Student: The target is the HTH TFE/IIEalpha-type domain of transcription factor E from Cenarchaeum symbiosum: YEDPFIRIAVMIGGDEYLKVARSLLKAEDATDEEIASSTGLRINMVRKVLYDLFGKSLISGVRVKDERKGWFVYRWRSRREEVE

The starting design is a 94-residue minibinder: HPLTEGEVARLAREALAIVEKYAPLGDPDAIQRDVVMLLGPLSDENIAAVLAEALRRAGPEDAGTVFGLGERMIDDPAVRREFERVGLPILLSR

A model of the two together, with the target as the first chain:
Amino acid sequence: YEDPFIRIAVMIGGDEYLKVARSLLKAEDATDEEIASSTGLRINMVRKVLYDLFGKSLISGVRVKDERKGWFVYRWRSRREEVE
Amino acid sequence: HPLTEGEVARLAREALAIVEKYAPLGDPDAIQRDVVMLLGPLSDENIAAVLAEALRRAGPEDAGTVFGLGERMIDDPAVRREFERVGLPILLSR
Repeated sequence: YEDPFIRIAVMIGGDEYLKVARSLLKAEDATDEEIASSTGLRINMVRKVLYDLFGKSLISGVRVKDERKGWFVYRWRSRREEVE
Repeated sequence: HPLTEGEVARLAREALAIVEKYAPLGDPDAIQRDVVMLLGPLSDENIAAVLAEALRRAGPEDAGTVFGLGERMIDDPAVRREFERVGLPILLSR
């Protein structure tokens, strides 16, 4: 894997992390639903990967929707400067 | 593959502990994050089993939050509908 962001994602969690990371690089930013659609992964697996990468400061997110009962939708993007 | 009854009970206690920790602080974003980290790898059927058990254990102040997590995390409509069928009477009994 040539891209440092991709390499780090694979080292963290393997194939599922690879798929999510590639989707983010291609789209610039994306919601969990967009990533699930593009990768074919289950939505909750996508969400877990995104929160794990976020907790490691590899991605950032902007809240774009407040669902009822406190569920939030984010647009996620890679922090390429964190790995370069 | 279905979780054992012991695994369901353990995960239900952990999910409820997250809700109990952050709901009084007014931090639903932390609830979403931590419950997704805990349950995200599970199948919809296992998520439903865990959250139904968490709902049975929840006090009146947290039952609505637990029910809402099920509505948002269970993606398969048939599984979600069954969770709601089982869970709504529990929620209303609180």

How does it sit on the target?

Tutor: The structures and outcomes here all come from computation, not experiment. Binder helix 2 supplies most contacts: Q32 hydrogen-bonds to the target's Y51 and F72 backbone, while V36 and M37 lie against target K48 and Y51. The following loop offers backbone hydrogen bonds to target R42, and helix 4 meets target N44, R47 and W71. This is our first template, the design that substitutions are made on and judged against.

Student: Any binding penalty from D29Y/V36E?

Tutor: Yes, a predicted penalty, and the pose changes. Binder Y29 rests against target K69 and W71, giving up the aspartate's hydrogen bond to target Y74. Binder E36 loses the valine's packing against target R47, K48 and Y51. Either substitution could be responsible.

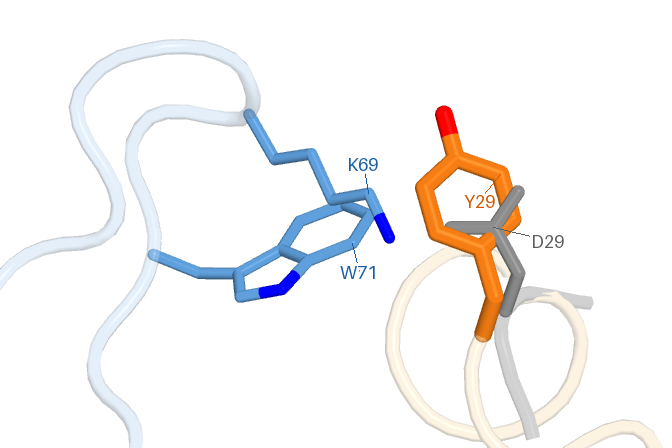
D29Y near target K69 and W71, with the old binder laid onto the new pose, the old side chain gray, the new one orange and target residues blue. Dashes in these pictures mark polar contacts in a single prediction; the text follows the consensus of the predictions, so the two can differ.

Student: Classify L69M as affinity-enhancing, affinity-reducing or neutral.

Tutor: Affinity-reducing, as modelled. Binder L69 only grazes target W71, and methionine finds no stable contact. Binder P28 and D29 also come away from target F72, so the leucine may support the interface indirectly.

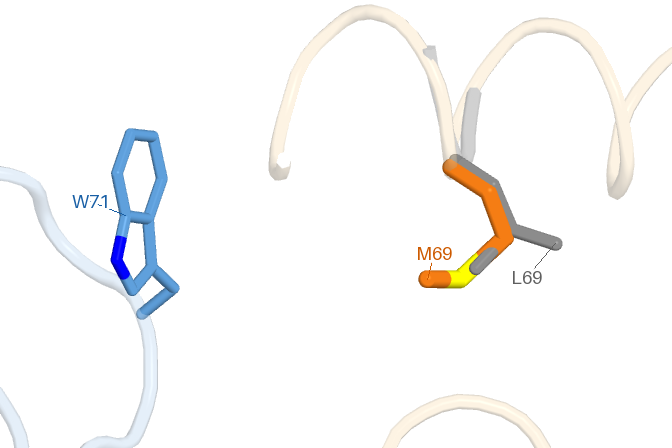
L69M beside target W71.

Student: Would you keep V36E alone or drop it?

Tutor: Drop it; predicted binding probably suffers. Valine nestles among target R47, K48, Y51 and W71, whereas glutamate just brushes that tryptophan in a changed pose. Despite the positive charges nearby, this spot seems to suit a nonpolar group.

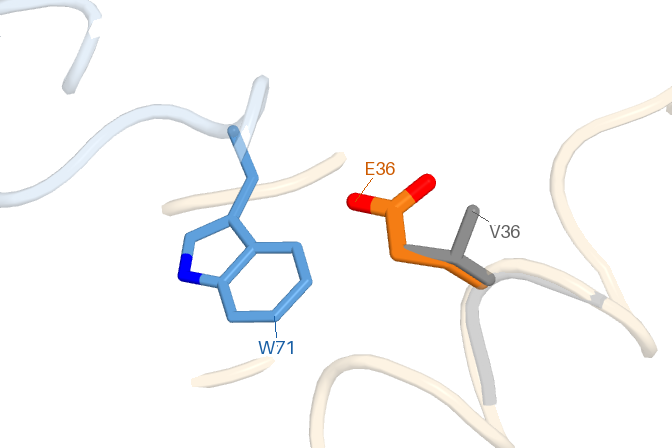
V36E and target W71, with the old binder laid onto the new pose.

Student: Does E5D/P41E bind more tightly or more loosely than the template?

Tutor: Neither; it is predicted to bind about as well, so the template stays. Binder position 5 has no lasting contact either way. Binder E41 gains a salt bridge to target K48 but loses the backbone hydrogen bond to target R42. Some packing on target W71 and F72 also goes, so gains and losses may cancel.

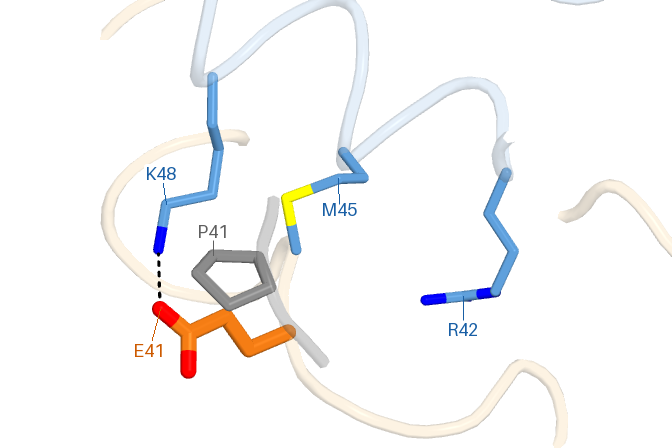
P41E with target R42, M45 and K48.

Student: How does P28L/R72Y alter the interaction?

Tutor: The predicted interaction is enhanced, and this becomes the template. Binder Y72 keeps the arginine's contacts and adds packing and another hydrogen bond with target R47, plausibly a better neighbor for a neutral ring than for a positive charge. Binder position 28 moves from target F72 to G70, while binder I31 and G68 engage target W71. This design alone cannot divide the credit.

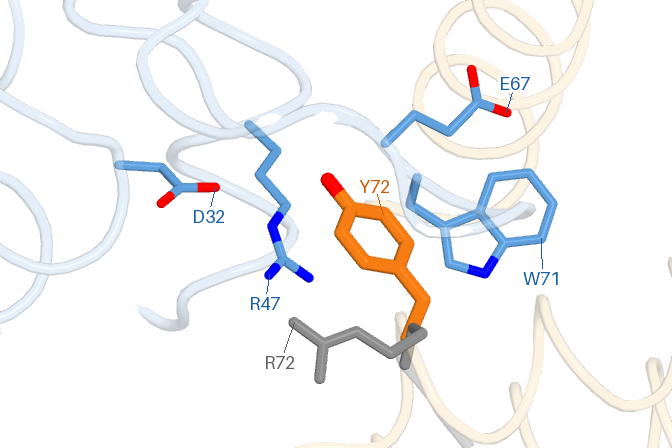
R72Y among target D32, R47, E67 and W71.

Student: Is T65F worth pursuing for binding?

Tutor: No, it is expected to bind worse. Threonine and phenylalanine both merely skim target W71, so the ring adds no real packing. The contacts do not explain the decline.

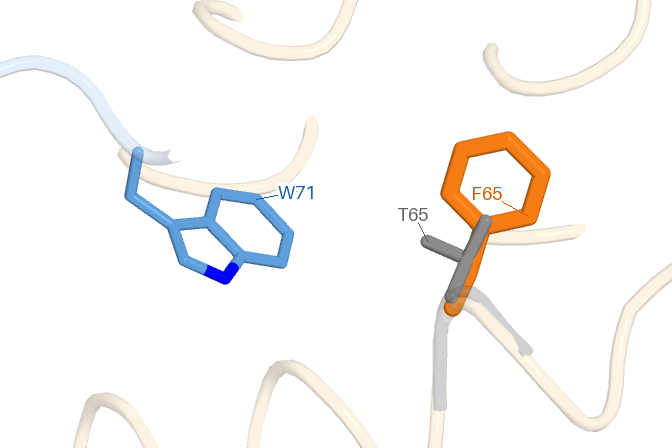
T65F near target W71.

Student: Does M37Y/D75E carry a binding penalty?

Tutor: Yes, a computed one. Binder Y37 hydrogen-bonds to the target's D52 backbone but loses methionine's packing on target Y51 and D52. Binder E75 stays against target I43 and adds a hydrogen bond to its backbone. Meanwhile, binder I31 and Q32 slip off target W71, so the new bonds may not repay the lost packing.

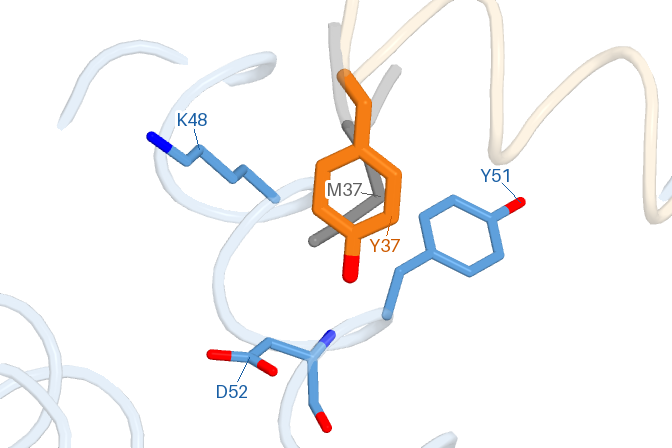
M37Y with target K48, Y51 and D52.

Student: How would you classify D29I/P41Y for affinity?

Tutor: Strongly affinity-reducing, by prediction. In this template, binder D29 forms a salt bridge with target R63 and a hydrogen bond with target Y74; isoleucine can pack but makes neither bond. Binder Y41 keeps proline's contacts. The lost carboxylate is a plausible cause, though it is not isolated.

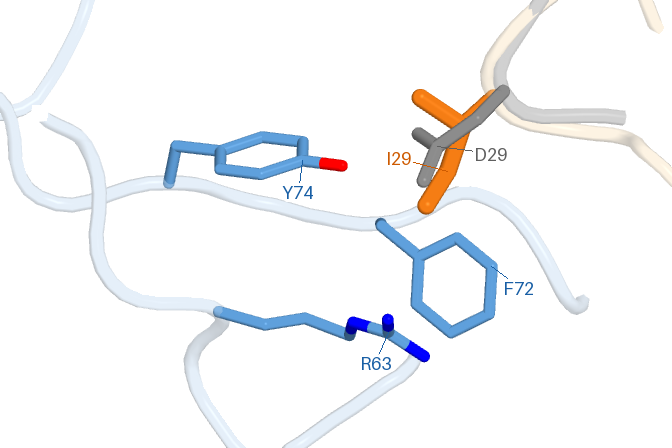
D29I with target R63, F72 and Y74.

Student: Keep G40S/Y72E or drop it?

Tutor: Drop it; modelled binding suffers badly. In the template, binder G40 bonds through its backbone to target R42, and binder Y72 lies against target R47 and W71. The variant cannot be placed reliably, leaving no new contacts to interpret.

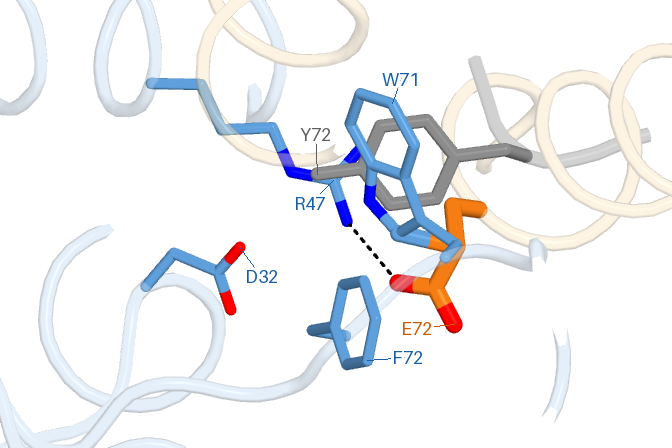
Y72E with target D32, R47, W71 and F72.

Student: Is I31V/T65Y tighter or looser than the template?

Tutor: Looser, the prediction says. Binder I31 rests on target W71, which the shorter valine hardly reaches, and binder Y65 stays as marginal as threonine. The salt bridge from binder D29 to target R63 also disappears. Either substitution may contribute, since an aromatic at 65 also fares worse alone.

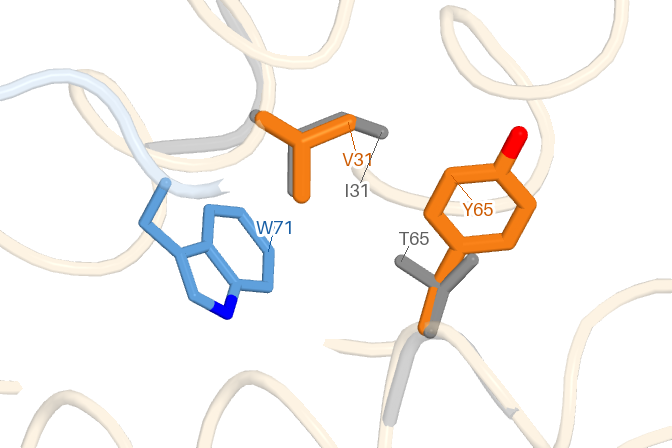
I31V/T65Y around target W71.

Student: What does G40A do to the interaction?

Tutor: The computed interaction is slightly diminished. Alanine touches target N44 and K48, but binder positions 40 and 41 lose their backbone hydrogen bonds to target R42. Glycine may permit a loop shape that even a methyl group disturbs.

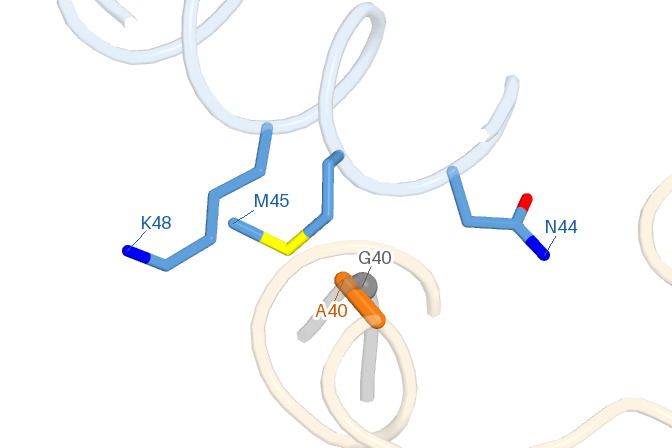
G40A with target N44, M45 and K48.

Student: Is Y72D worth pursuing?

Tutor: No, predicted binding is far worse, and no trustworthy pose emerges. Aspartate might look like a partner for target R47, but it lacks the ring that spans that residue and target W71. Together with G40S/Y72E, this suggests that opposite charge cannot replace the tyrosine's fit.

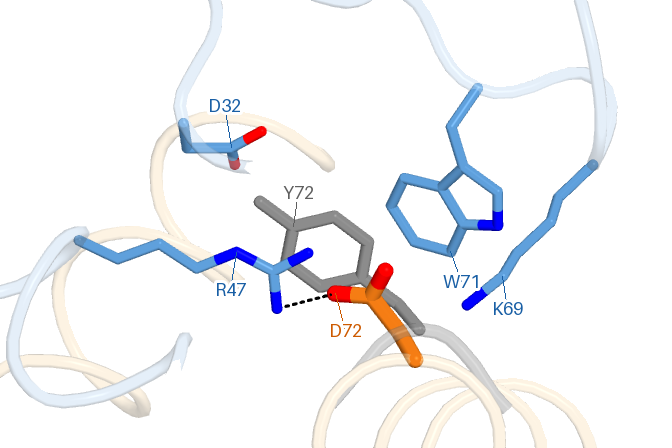
Y72D with target D32, R47, K69 and W71.

Student: Any binding penalty from L28K?

Tutor: None; it is a predicted bonus, and K28 joins Y72 in the template. Lysine lies against target G70 just as leucine does, and a backbone hydrogen bond appears between binder G40 and target M45. That bond also appears with T65F, however, so the contacts leave the gain largely unexplained.

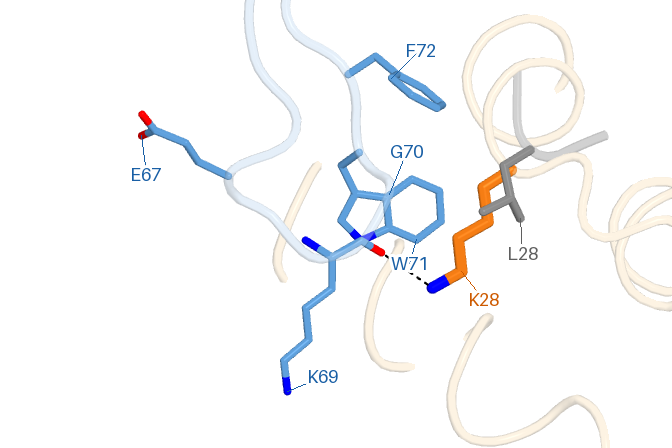
L28K near target K69, G70, W71 and F72.

Student: Is M37Q/I47L affinity-enhancing, affinity-reducing or neutral?

Tutor: Sharply affinity-reducing, as computed. Binder Q37 retains target Y51 but loses methionine's contacts with target K48 and D52. Binder L47 scarcely reaches target N44, where isoleucine packs, and the backbone bond to target M45 goes. Added polarity at 37 and altered branching at 47 could each loosen the fit.

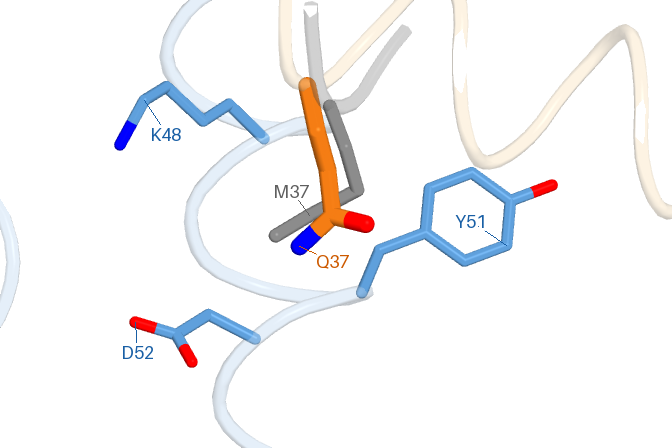
M37Q with target K48, Y51 and D52.

Student: Would you keep G68D or drop it?

Tutor: Either way; predicted binding hardly shifts, and the template retains glycine. Aspartate engages target W71 more fully and forms a salt bridge with target K69. Perhaps offsetting this, binder Q32 loses its hydrogen bond to target Y51, and binder I47 leaves target N44.

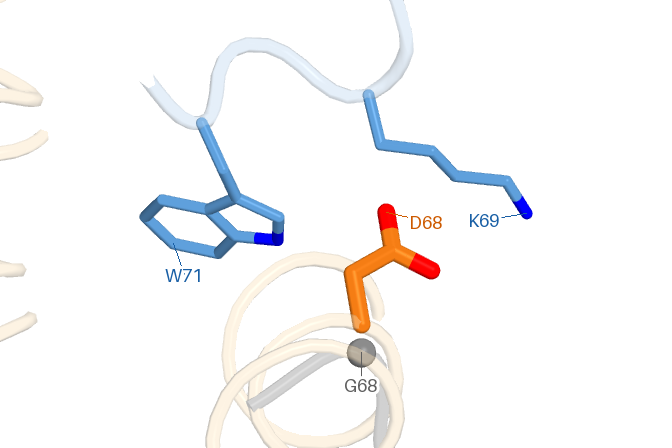
G68D with target K69 and W71.

Student: Does Q32N/V36L bind more tightly or more loosely?

Tutor: Probably more loosely, in the model. The shorter binder N32 still hydrogen-bonds to target Y51 but loses glutamine's hold on target W71 and F72. Binder L36 keeps valine's partners and adds target N44. Lost reach or extra bulk could each unsettle helix 2.

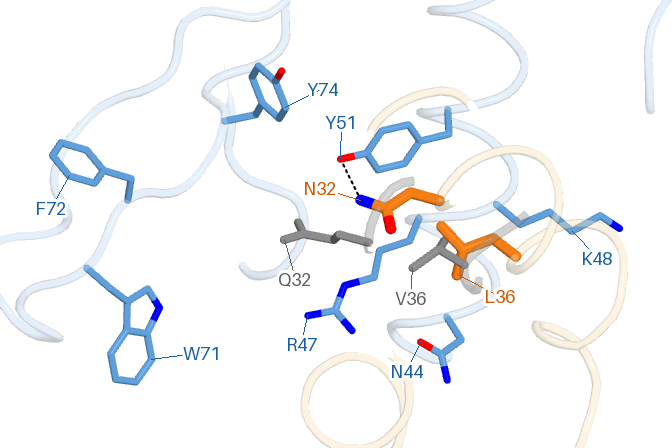
Q32N/V36L among target N44, R47, K48, Y51, W71 and F72.

Student: State how Y72R alters the interaction.

Tutor: The predicted interaction is greatly diminished. Arginine still touches target W71, but replaces tyrosine's hydrogen bond and packing against target R47 with a nearby like charge, which presumably repels. This reversal isolates position 72 and supports the tyrosine's own value.

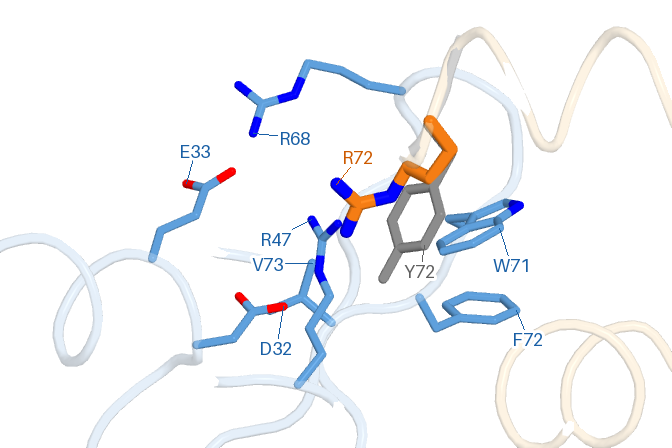
Y72R with target residues including D32, R47 and W71.

Student: Is D29E/P41E worth pursuing for binding?

Tutor: Yes, it is predicted to bind better and becomes the template. Binder E29 keeps aspartate's contacts, adding a salt bridge to target R63 and packing on target Y74. Binder E41 preserves proline's packing on target M45 and K48 and forms a salt bridge with that lysine. Both acids meet complementary charges, but neither is tested alone.

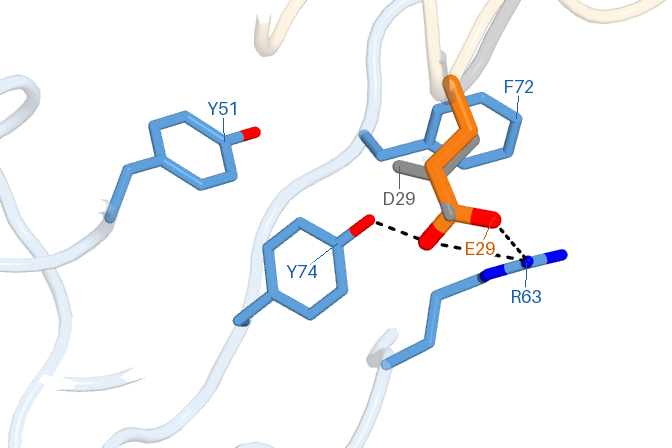
D29E with target Y51, R63, F72 and Y74.

Student: Is there a binding penalty from E29D/R33M?

Tutor: Yes, a modelled penalty. Binder D29 keeps the salt bridge and hydrogen bond but loses packing on target Y74. Binder M33 adds target F54 and Y74 to arginine's contact with target Y51, while the backbone bond to target M45 disappears. These mixed changes do not single out a cause.

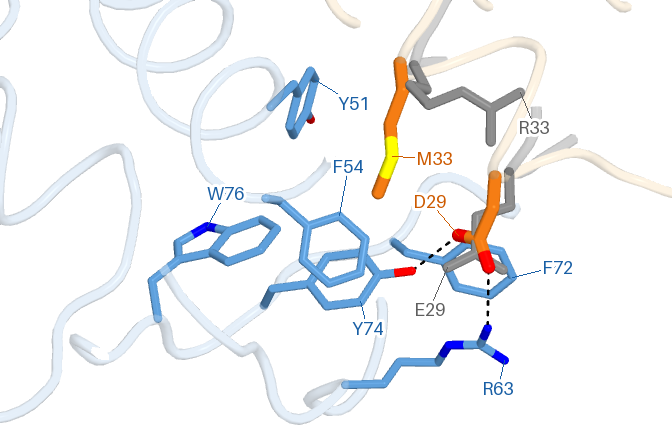
E29D/R33M with target Y51, F54, R63, F72 and Y74.

Student: Which design is best overall?

Tutor: The one carrying P28K/D29E/P41E/R72Y, predicted to bind far better than the start, with a confidently modelled interface: HPLTEGEVARLAREALAIVEKYAPLGDKEAIQRDVVMLLGELSDENIAAVLAEALRRAGPEDAGTVFGLGEYMIDDPAVRREFERVGLPILLSR

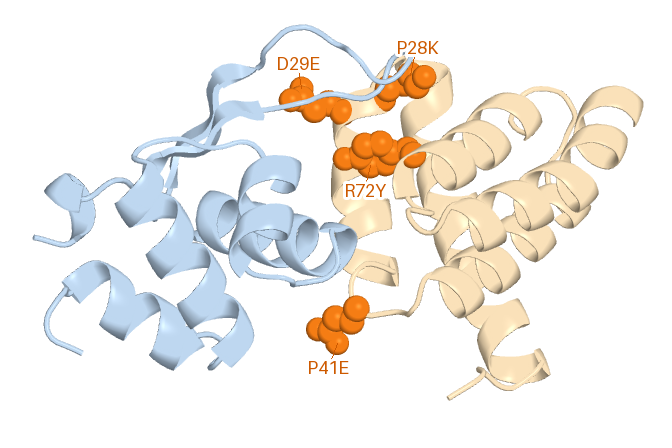
The final complex, with the target pale blue, the binder pale orange and the P28K/D29E/P41E/R72Y side chains as orange spheres.

Student: What does this target want from a binder?

Tutor: The predictions favor surrounding target W71 with binder K28, I31, Q32, L69 and Y72. The clearest preference is tyrosine at 72, whose neutral ring and hydroxyl suit target R47. They also favor nonpolar V36 and M37 against target K48 and Y51, glutamine's reach at 32, and glycine at 40. Glutamates at binder 29 and 41 are favored together, facing target R63 and K48, and lysine beats leucine at 28 for unclear reasons.

They disfavor either charge at binder 72, aromatics at 65, methionine at 69 and probably glutamate at 36. Designs that remove the acid at 29 or replace M37 also fare worse, though always alongside another substitution. Acids seem to suit this positively charged surface only where they preserve the existing packing.